Target, a DUF4924 domain-containing protein: MKAIAEKKKSQNIAEYIIYMYQMEDLIRAYDFNLDEIRQFVISHYPISDTEKEETAKWFEELKNQMIEQEIQKEGHLADIQMIVDNLAKMHWDLLKTDKAYFETYNTAKPFVIDMILEAGDKSVGHEIQVCLNSIYGLLLAKLKGREIPKGYTEATEAFGNVLSYLSFAHANQE

Starting nanobody (VHH), numbered sequentially along the chain: DVQLQASGGGSVQAGGSLRLSCVASQNDVFKNIAGWYRQVPGSQRERVALIVNGKTHYAGSVEGRFTISRDNAKNSIYLQMNNLKPEDSAVYYCRAFLNQNYWGQGTQVTVSS

The two are predicted to dock like this:
């Protein structure tokens, strides 16, 4: 829903990224069929007909960008990836300039290393992408009713603290 | 809708003490990241104290003199300010970040020589 995405972007940048990951996968789940998205998703939103039409147009724009960027099967919108990469730049700066962030990341760092090693030859991107992928993976597992290994709970709590701090720091610029 | 109400500011002589309070209108607002900031007119707002992951952090200029604390039962955070100096004069703002950013309206602290 466009209004939710805009609100999250202004208030909590990590939640915005996760919400947009969900929108990308929603579009994939409906095979890029806007008529089905309109019928089975947008029609159930508790919003006005004008807002539903704006949301439908917004989904059409996202769908067209995903096709143009050739991410129909996997990957992320370029604008979203730019925001993720900018959070990584903030992360590297805060590691040098913010003791509270440094201590927050140090709790997560061993788990980031474990995730990189577990990925083997797969490219997983920078450490903030690792945090986001793990948190999104946890969300998907919970939505599917899958059991979460106990060791993952500690890791995802640490990753959540990193992302929450970056959102906090990002909101400070407002 | 969450509101933060800061209070406890005032005028004090150098070497004196003040205790600032910030009350949230809802439960659990301060459970994630909470802090105090200050601003002198014409300058950027600066971080004074922060609670994150159960740990406290302070600006170097106030360390040893200021103490941030949290009382979850009262939905409040506090800033105990001891050995106040003229350079501590500012508007003090409380802040919380839970799922979004919240700011208090500010409380003026004035320290006379």

All structures and binding effects described here were computed rather than measured.

## Step 1: N99→G/Q100→K

The binder received the mutations N99→G/Q100→K, and predicted binding declined sharply. Both positions lay in CDR3. Glycine kept the backbone hydrogen bond to target N12, which needs no side chain. Lysine still rested against target Q11 but lost glutamine's hydrogen bond to it. Nearby, binder F97 traded contact with target A171 for S164. Neither mutation could be blamed alone, and both were dropped.

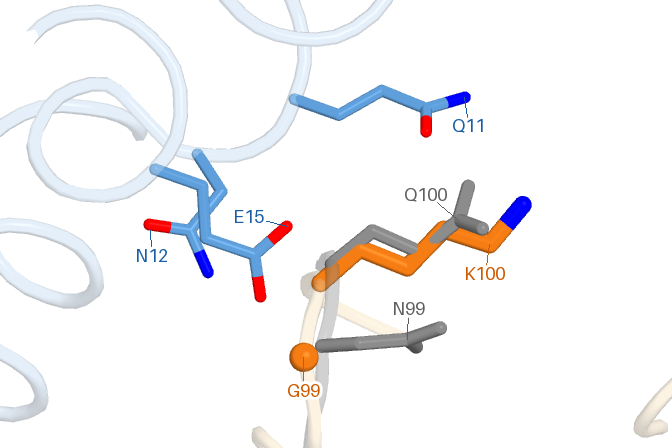
N99→G/Q100→K is shown with old side chains in gray, new ones in orange, and target Q11, N12 and E15 in blue. Dashes in these pictures mark polar contacts in a single prediction; a bond that most other predictions lack is treated as absent in the text.

## Step 2: H57→F/F97→S

For the binder carrying H57→F/F97→S, modelled association was strongly disfavored relative to the parent sequence. In CDR2, F57 reached beyond target A100 to target K99 and E103. In CDR3, however, the small, polar S97 touched only target F168, giving up S167 and A171. Hydrogen bonds from binder N32 to target S164 and binder N53 to target T104 also disappeared. These losses may have outweighed the broader CDR2 contact.

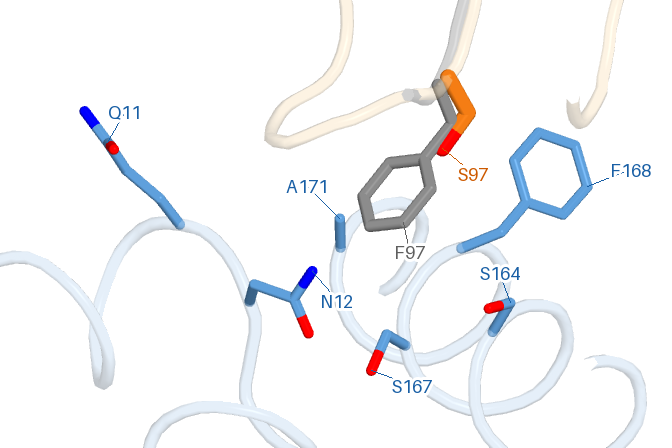
F97→S is shown with target S164, S167, F168 and A171.

## Step 3: F97→V/N99→L

The pair F97→V/N99→L was predicted to underperform the parent sequence by a wide margin. Binder F97 had lain against target S167, F168 and A171, while the backbone of binder N99 had bonded to target N12. The variant could not be placed reliably, so its contacts were unknown. Valine may have been too small to replace the aromatic ring.

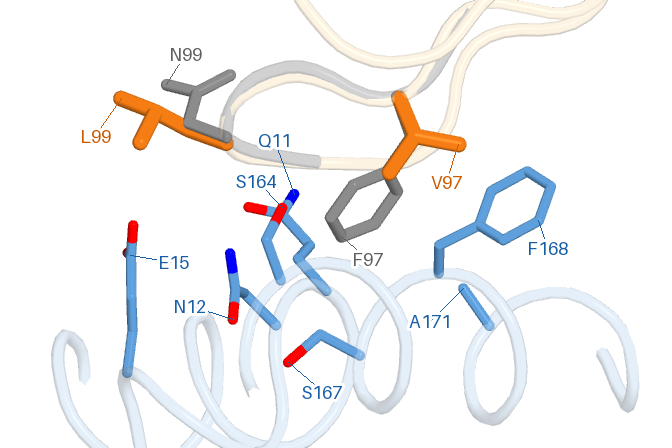
F97→V/N99→L is overlaid on the parent's pose, with target N12, S167, F168 and A171.

## Step 4: I33→V/N99→R

With I33→V/N99→R introduced, computed binding fell steeply. In CDR1, the shorter V33 kept contact with target F168 but no longer reached Y165. Binder R99 retained the backbone bond to target N12 and formed a salt bridge with target E15, but also approached the like-charged target K8. Lost packing, repulsion or both could have offset the new ion pair.

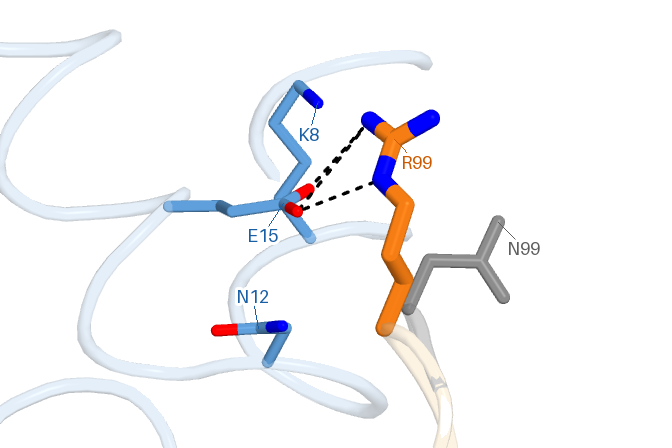
N99→R is shown with target K8, N12 and E15.

## Step 5: N99→G/Q100→N

For N99→G/Q100→N, predicted association was much less favorable than for the parent sequence. Binder G99 preserved the backbone bond to target N12. Binder N100, one methylene shorter than glutamine, touched target Q11 without hydrogen bonding to it, and binder F97 lost target A171. Glycine may also have loosened the loop, though its effect was not isolated.

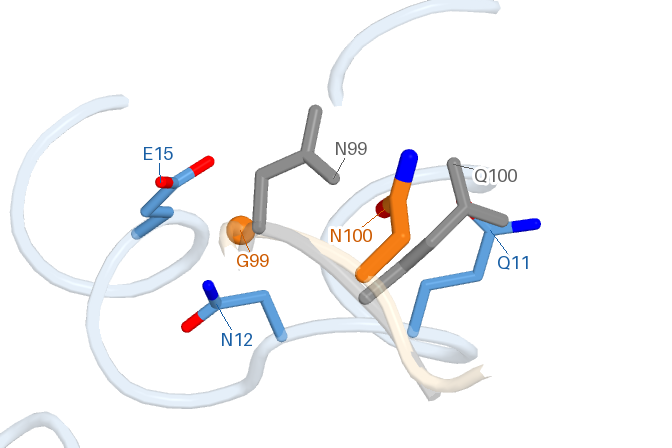
N99→G/Q100→N is shown with target Q11, N12 and E15.

## Step 6: N53→G/F97→M

The combination N53→G/F97→M fell far behind the parent sequence in the predictions. In CDR2, N53 had hydrogen bonded to target T104 and N161, while binder F97 had covered the helix surface around target F168. No dependable binding geometry emerged, leaving it unclear whether flexible methionine could fill the ring's place.

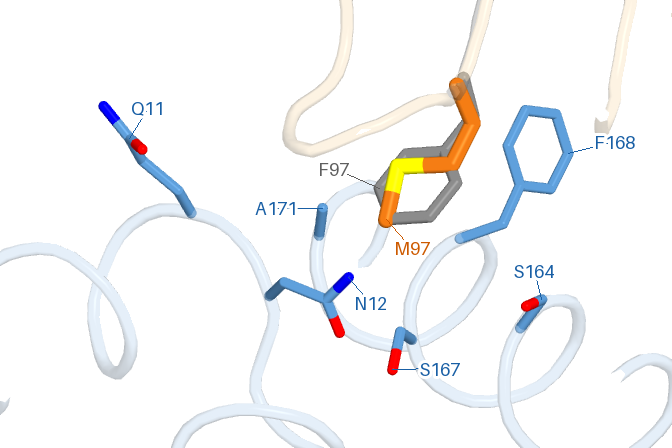
F97→M is shown with target S164, S167, F168 and A171.

## Step 7: N53→G/N99→G

The binder was given N53→G/N99→G, and the result was a large predicted decline. Glycine removed the amide that had linked binder position 53 to target T104 and N161. The placement was again uncertain, so the fate of the backbone bond from binder position 99 to target N12 was unknown. Glycines in both loops might have raised the cost of ordering them.

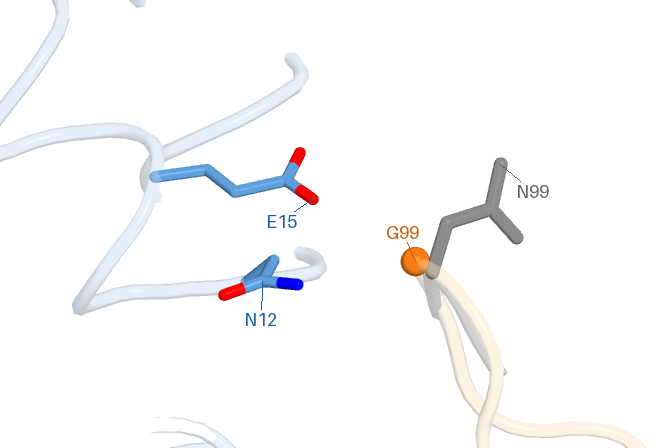
N99→G is shown with target N12 and E15.

## Step 8: N53→G/Q100→R

With N53→G/Q100→R, computed association was heavily disfavored against the parent sequence. Binder G53 only grazed target N161, without asparagine's hydrogen bonds, and binder R100 leaned on target Q11 without glutamine's. The bonds from binder N32 to target S164 and binder N99 to target N12 went too. Binder H57 gained packing and a hydrogen bond with target E103, apparently too little to compensate.

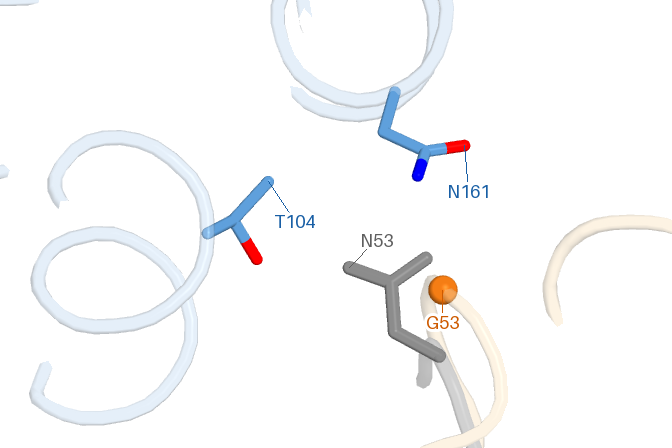
N53→G is shown with target T104 and N161.

## Step 9: F97→Y/Q100→R

The pair F97→Y/Q100→R greatly underperformed the parent sequence in modelled binding. Binder Y97 stayed against target S167 and F168, lost A171, and hydrogen bonded to the backbone of target Q11. Binder R100 kept only packing with Q11, and binder N99 lost its backbone bond to target N12. Accommodating the new side chains may have disturbed CDR3.

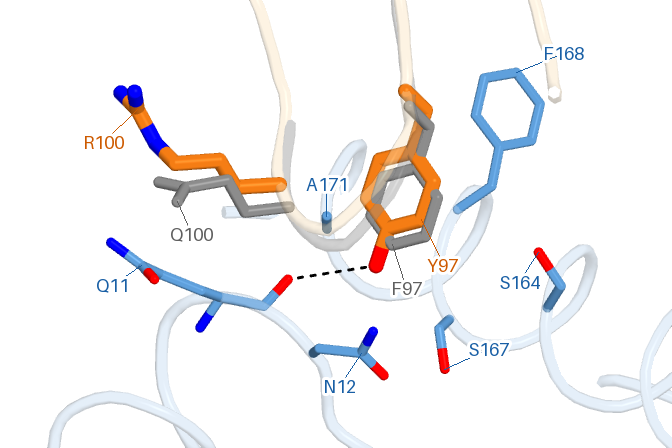
F97→Y/Q100→R is shown with target Q11, N12, S167 and F168.

## Step 10: N32→K/I33→V

CDR1 received N32→K/I33→V, and predicted binding declined. Binder K32 merely brushed target S164, where asparagine had made a hydrogen bond, and binder V33 held target F168 but lost Y165. Binder L50 also lost Y165, and binder N53 its bond to target T104. Thinner hydrophobic cover over Y165 was a plausible contributor.

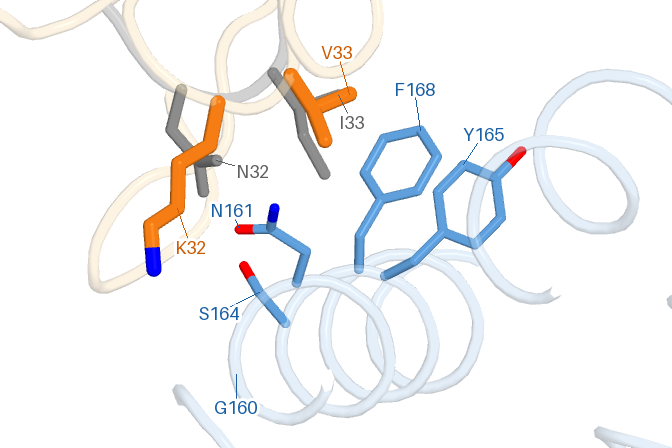
N32→K/I33→V is shown with target S164, Y165 and F168.

## Step 11: H57→V/N101→E

For the binder carrying H57→V/N101→E, association was predicted to be far weaker than for the parent sequence. Binder V57 sat against target A100, as histidine had. In CDR3, E101 settled against target A171, whereas asparagine had only skimmed target Q11 and A171. These contacts did not explain the decline.

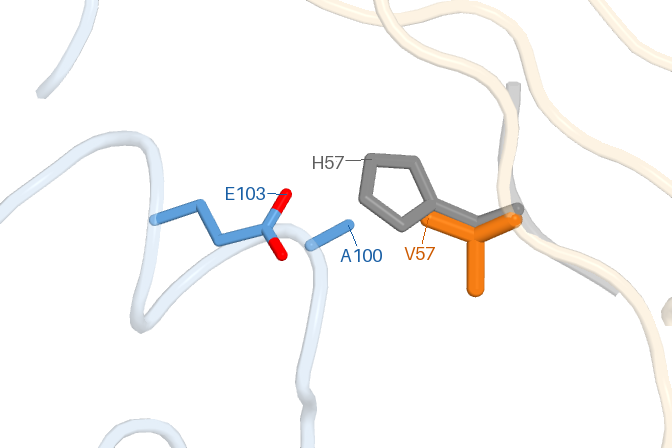
H57→V is shown with target A100 and E103.

## Step 12: V52→I/Q100→K

The set V52→I/Q100→K trailed the parent sequence badly in computed binding. In CDR2, I52 met target Y165 as valine had, so its extra bulk found no new partner. Binder K100 touched target Q11 without the former hydrogen bond. Such modest changes left the size of the drop unexplained, and the starting design remained the parent sequence.

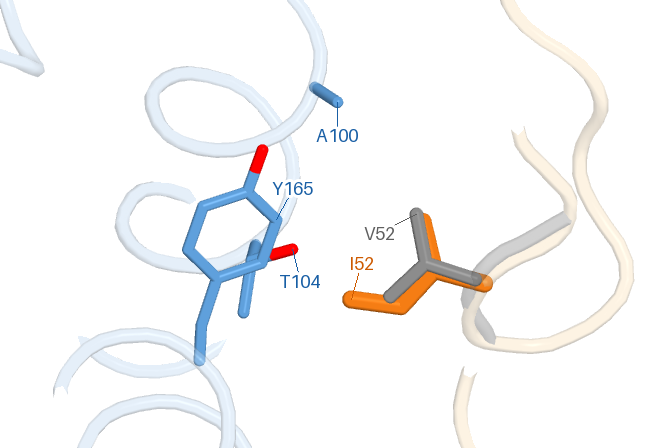
V52→I is shown with target A100, T104 and Y165.

## Step 13: L98→Q/N99→K

The binder received L98→Q/N99→K, and predicted binding improved. Binder position 98, in CDR3, made no lasting target contact before or after. Binder K99 kept the backbone bond to target N12, while binder F97 lost target A171, so the contacts did not account for the gain. Glutamine may have suited an exposed position better than leucine, but neither mutation was tested alone. Both were carried forward into the new parent sequence.

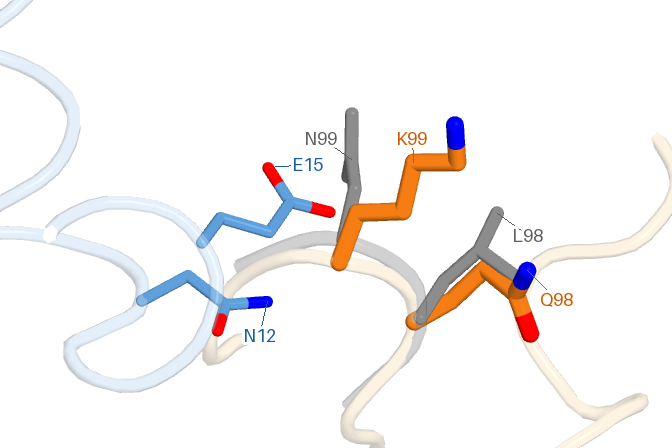
L98→Q/N99→K is shown with target N12 and E15.

## Step 14: N53→L/Q100→Y

For N53→L/Q100→Y, modelled association was disfavored relative to the new parent sequence. Binder L53 replaced a hydrogen bond to target T104 with packing against T104 and N161. Binder Y100 lay against target K7 and Q11 but lost the bond to Q11, and binder K99 gained contact with target E15. The added packing brought no net benefit, perhaps because these polar surfaces suited more hydrophobic side chains poorly.

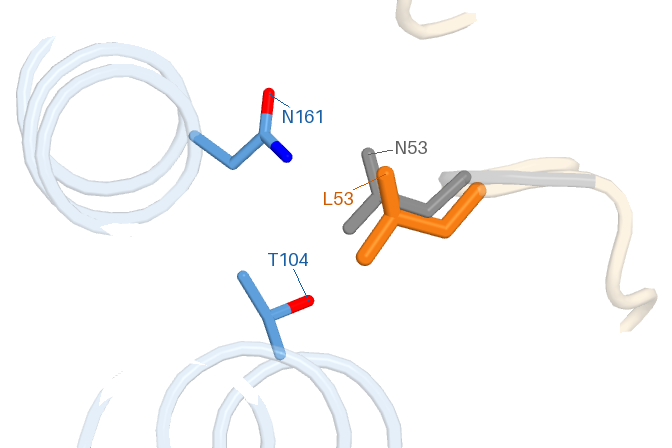
N53→L is shown with target T104 and N161.

## Step 15: K55→H/R95→F

The pair K55→H/R95→F was predicted to perform far below the parent sequence. Position 55 in CDR2 hardly reached target E103 with either residue. In CDR3, F95 still contacted target F168 and N172, but could not donate arginine's hydrogen bond to the F168 backbone. Binder N101 gained a hydrogen bond to target N172 and lost contact with A171. Binder L50 lost target Y165, and binder N53 its bond to target T104. The arginine replacement seemed the likelier cause, and neither mutation was kept.

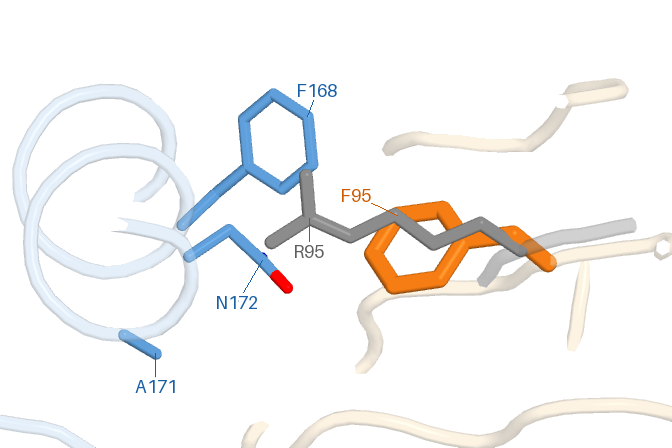
R95→F is shown with target F168, A171 and N172.

## Step 16: Q100→R/N101→D

The mutations Q100→R/N101→D were introduced, and computed binding improved. Binder R100 rested on target Q11 without glutamine's hydrogen bond, binder D101 kept contact with target A171, and binder N53 lost its bond to target T104. The contacts offered no clear reason for the gain. Since Q100→R had accompanied large declines in steps 8 and 9, the difference may have come from its partner mutations or the altered parent sequence. Aspartate, for example, might have balanced the loop's positive charge. Both mutations were kept.

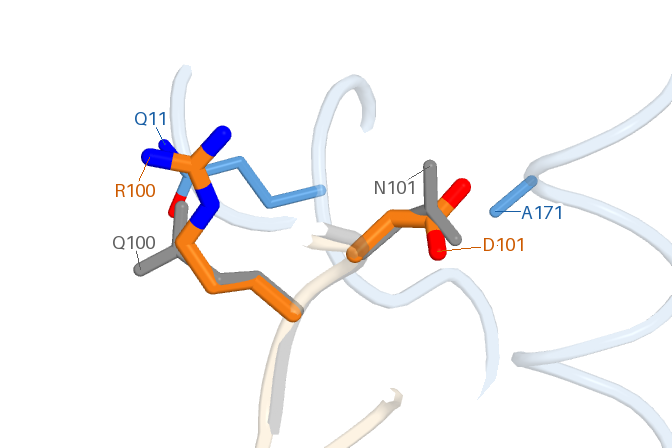
Q100→R/N101→D is shown with target Q11 and A171.

## What the predictions favor

The best design overall carried L98→Q/N99→K/Q100→R/N101→D. It was predicted to bind better than the starting nanobody, and its interface was modelled with confidence.

Final sequence: DVQLQASGGGSVQAGGSLRLSCVASQNDVFKNIAGWYRQVPGSQRERVALIVNGKTHYAGSVEGRFTISRDNAKNSIYLQMNNLKPEDSAVYYCRAFQKRDYWGQGTQVTVSS

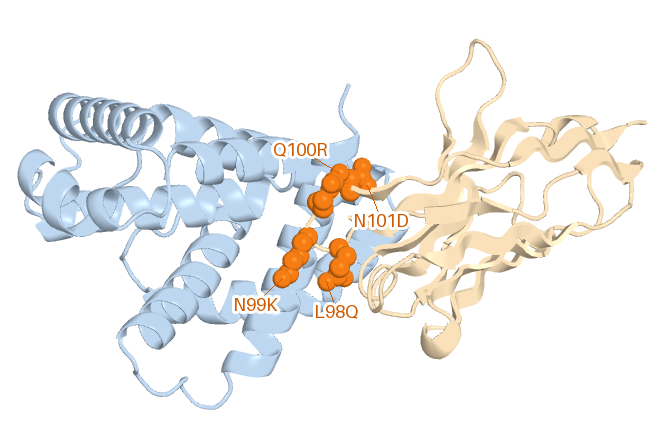
The final complex is shown with the target in pale blue, the binder in pale orange, and side chains that differ from the start as orange spheres.

The predictions favored a binder that covered the target helix around Y165 and F168 with hydrophobic side chains: aliphatic I33, L50 and V52, and aromatic F97. Polar contacts surrounded this patch. Binder R47, a framework residue that was never varied, formed a salt bridge with target D98 and a hydrogen bond to target Y165. Binder R95 donated a hydrogen bond to the backbone of target F168, and binder N32 bonded to target S164. Binder N53 lay against target N161, and binder H57 against target A100 and E103.

The room for predicted improvement lay at binder positions 98 to 101, where polar Q98 and charged K99, R100 and D101 were favored in combination. Binder position 99 held target N12 through its backbone, while positions 100 and 101 rested on target Q11 and A171. Hydrogen bonds to target Q11 and T104 were not essential.

The predictions argued against replacing binder F97, even with tyrosine, shortening I33, removing the polar side chains at N53 or R95, or putting glycine at position 99. Variants altering binder N32, V52 or H57 also fared worse. Because every mutation came paired with another, these cautions applied most firmly to the combinations tried.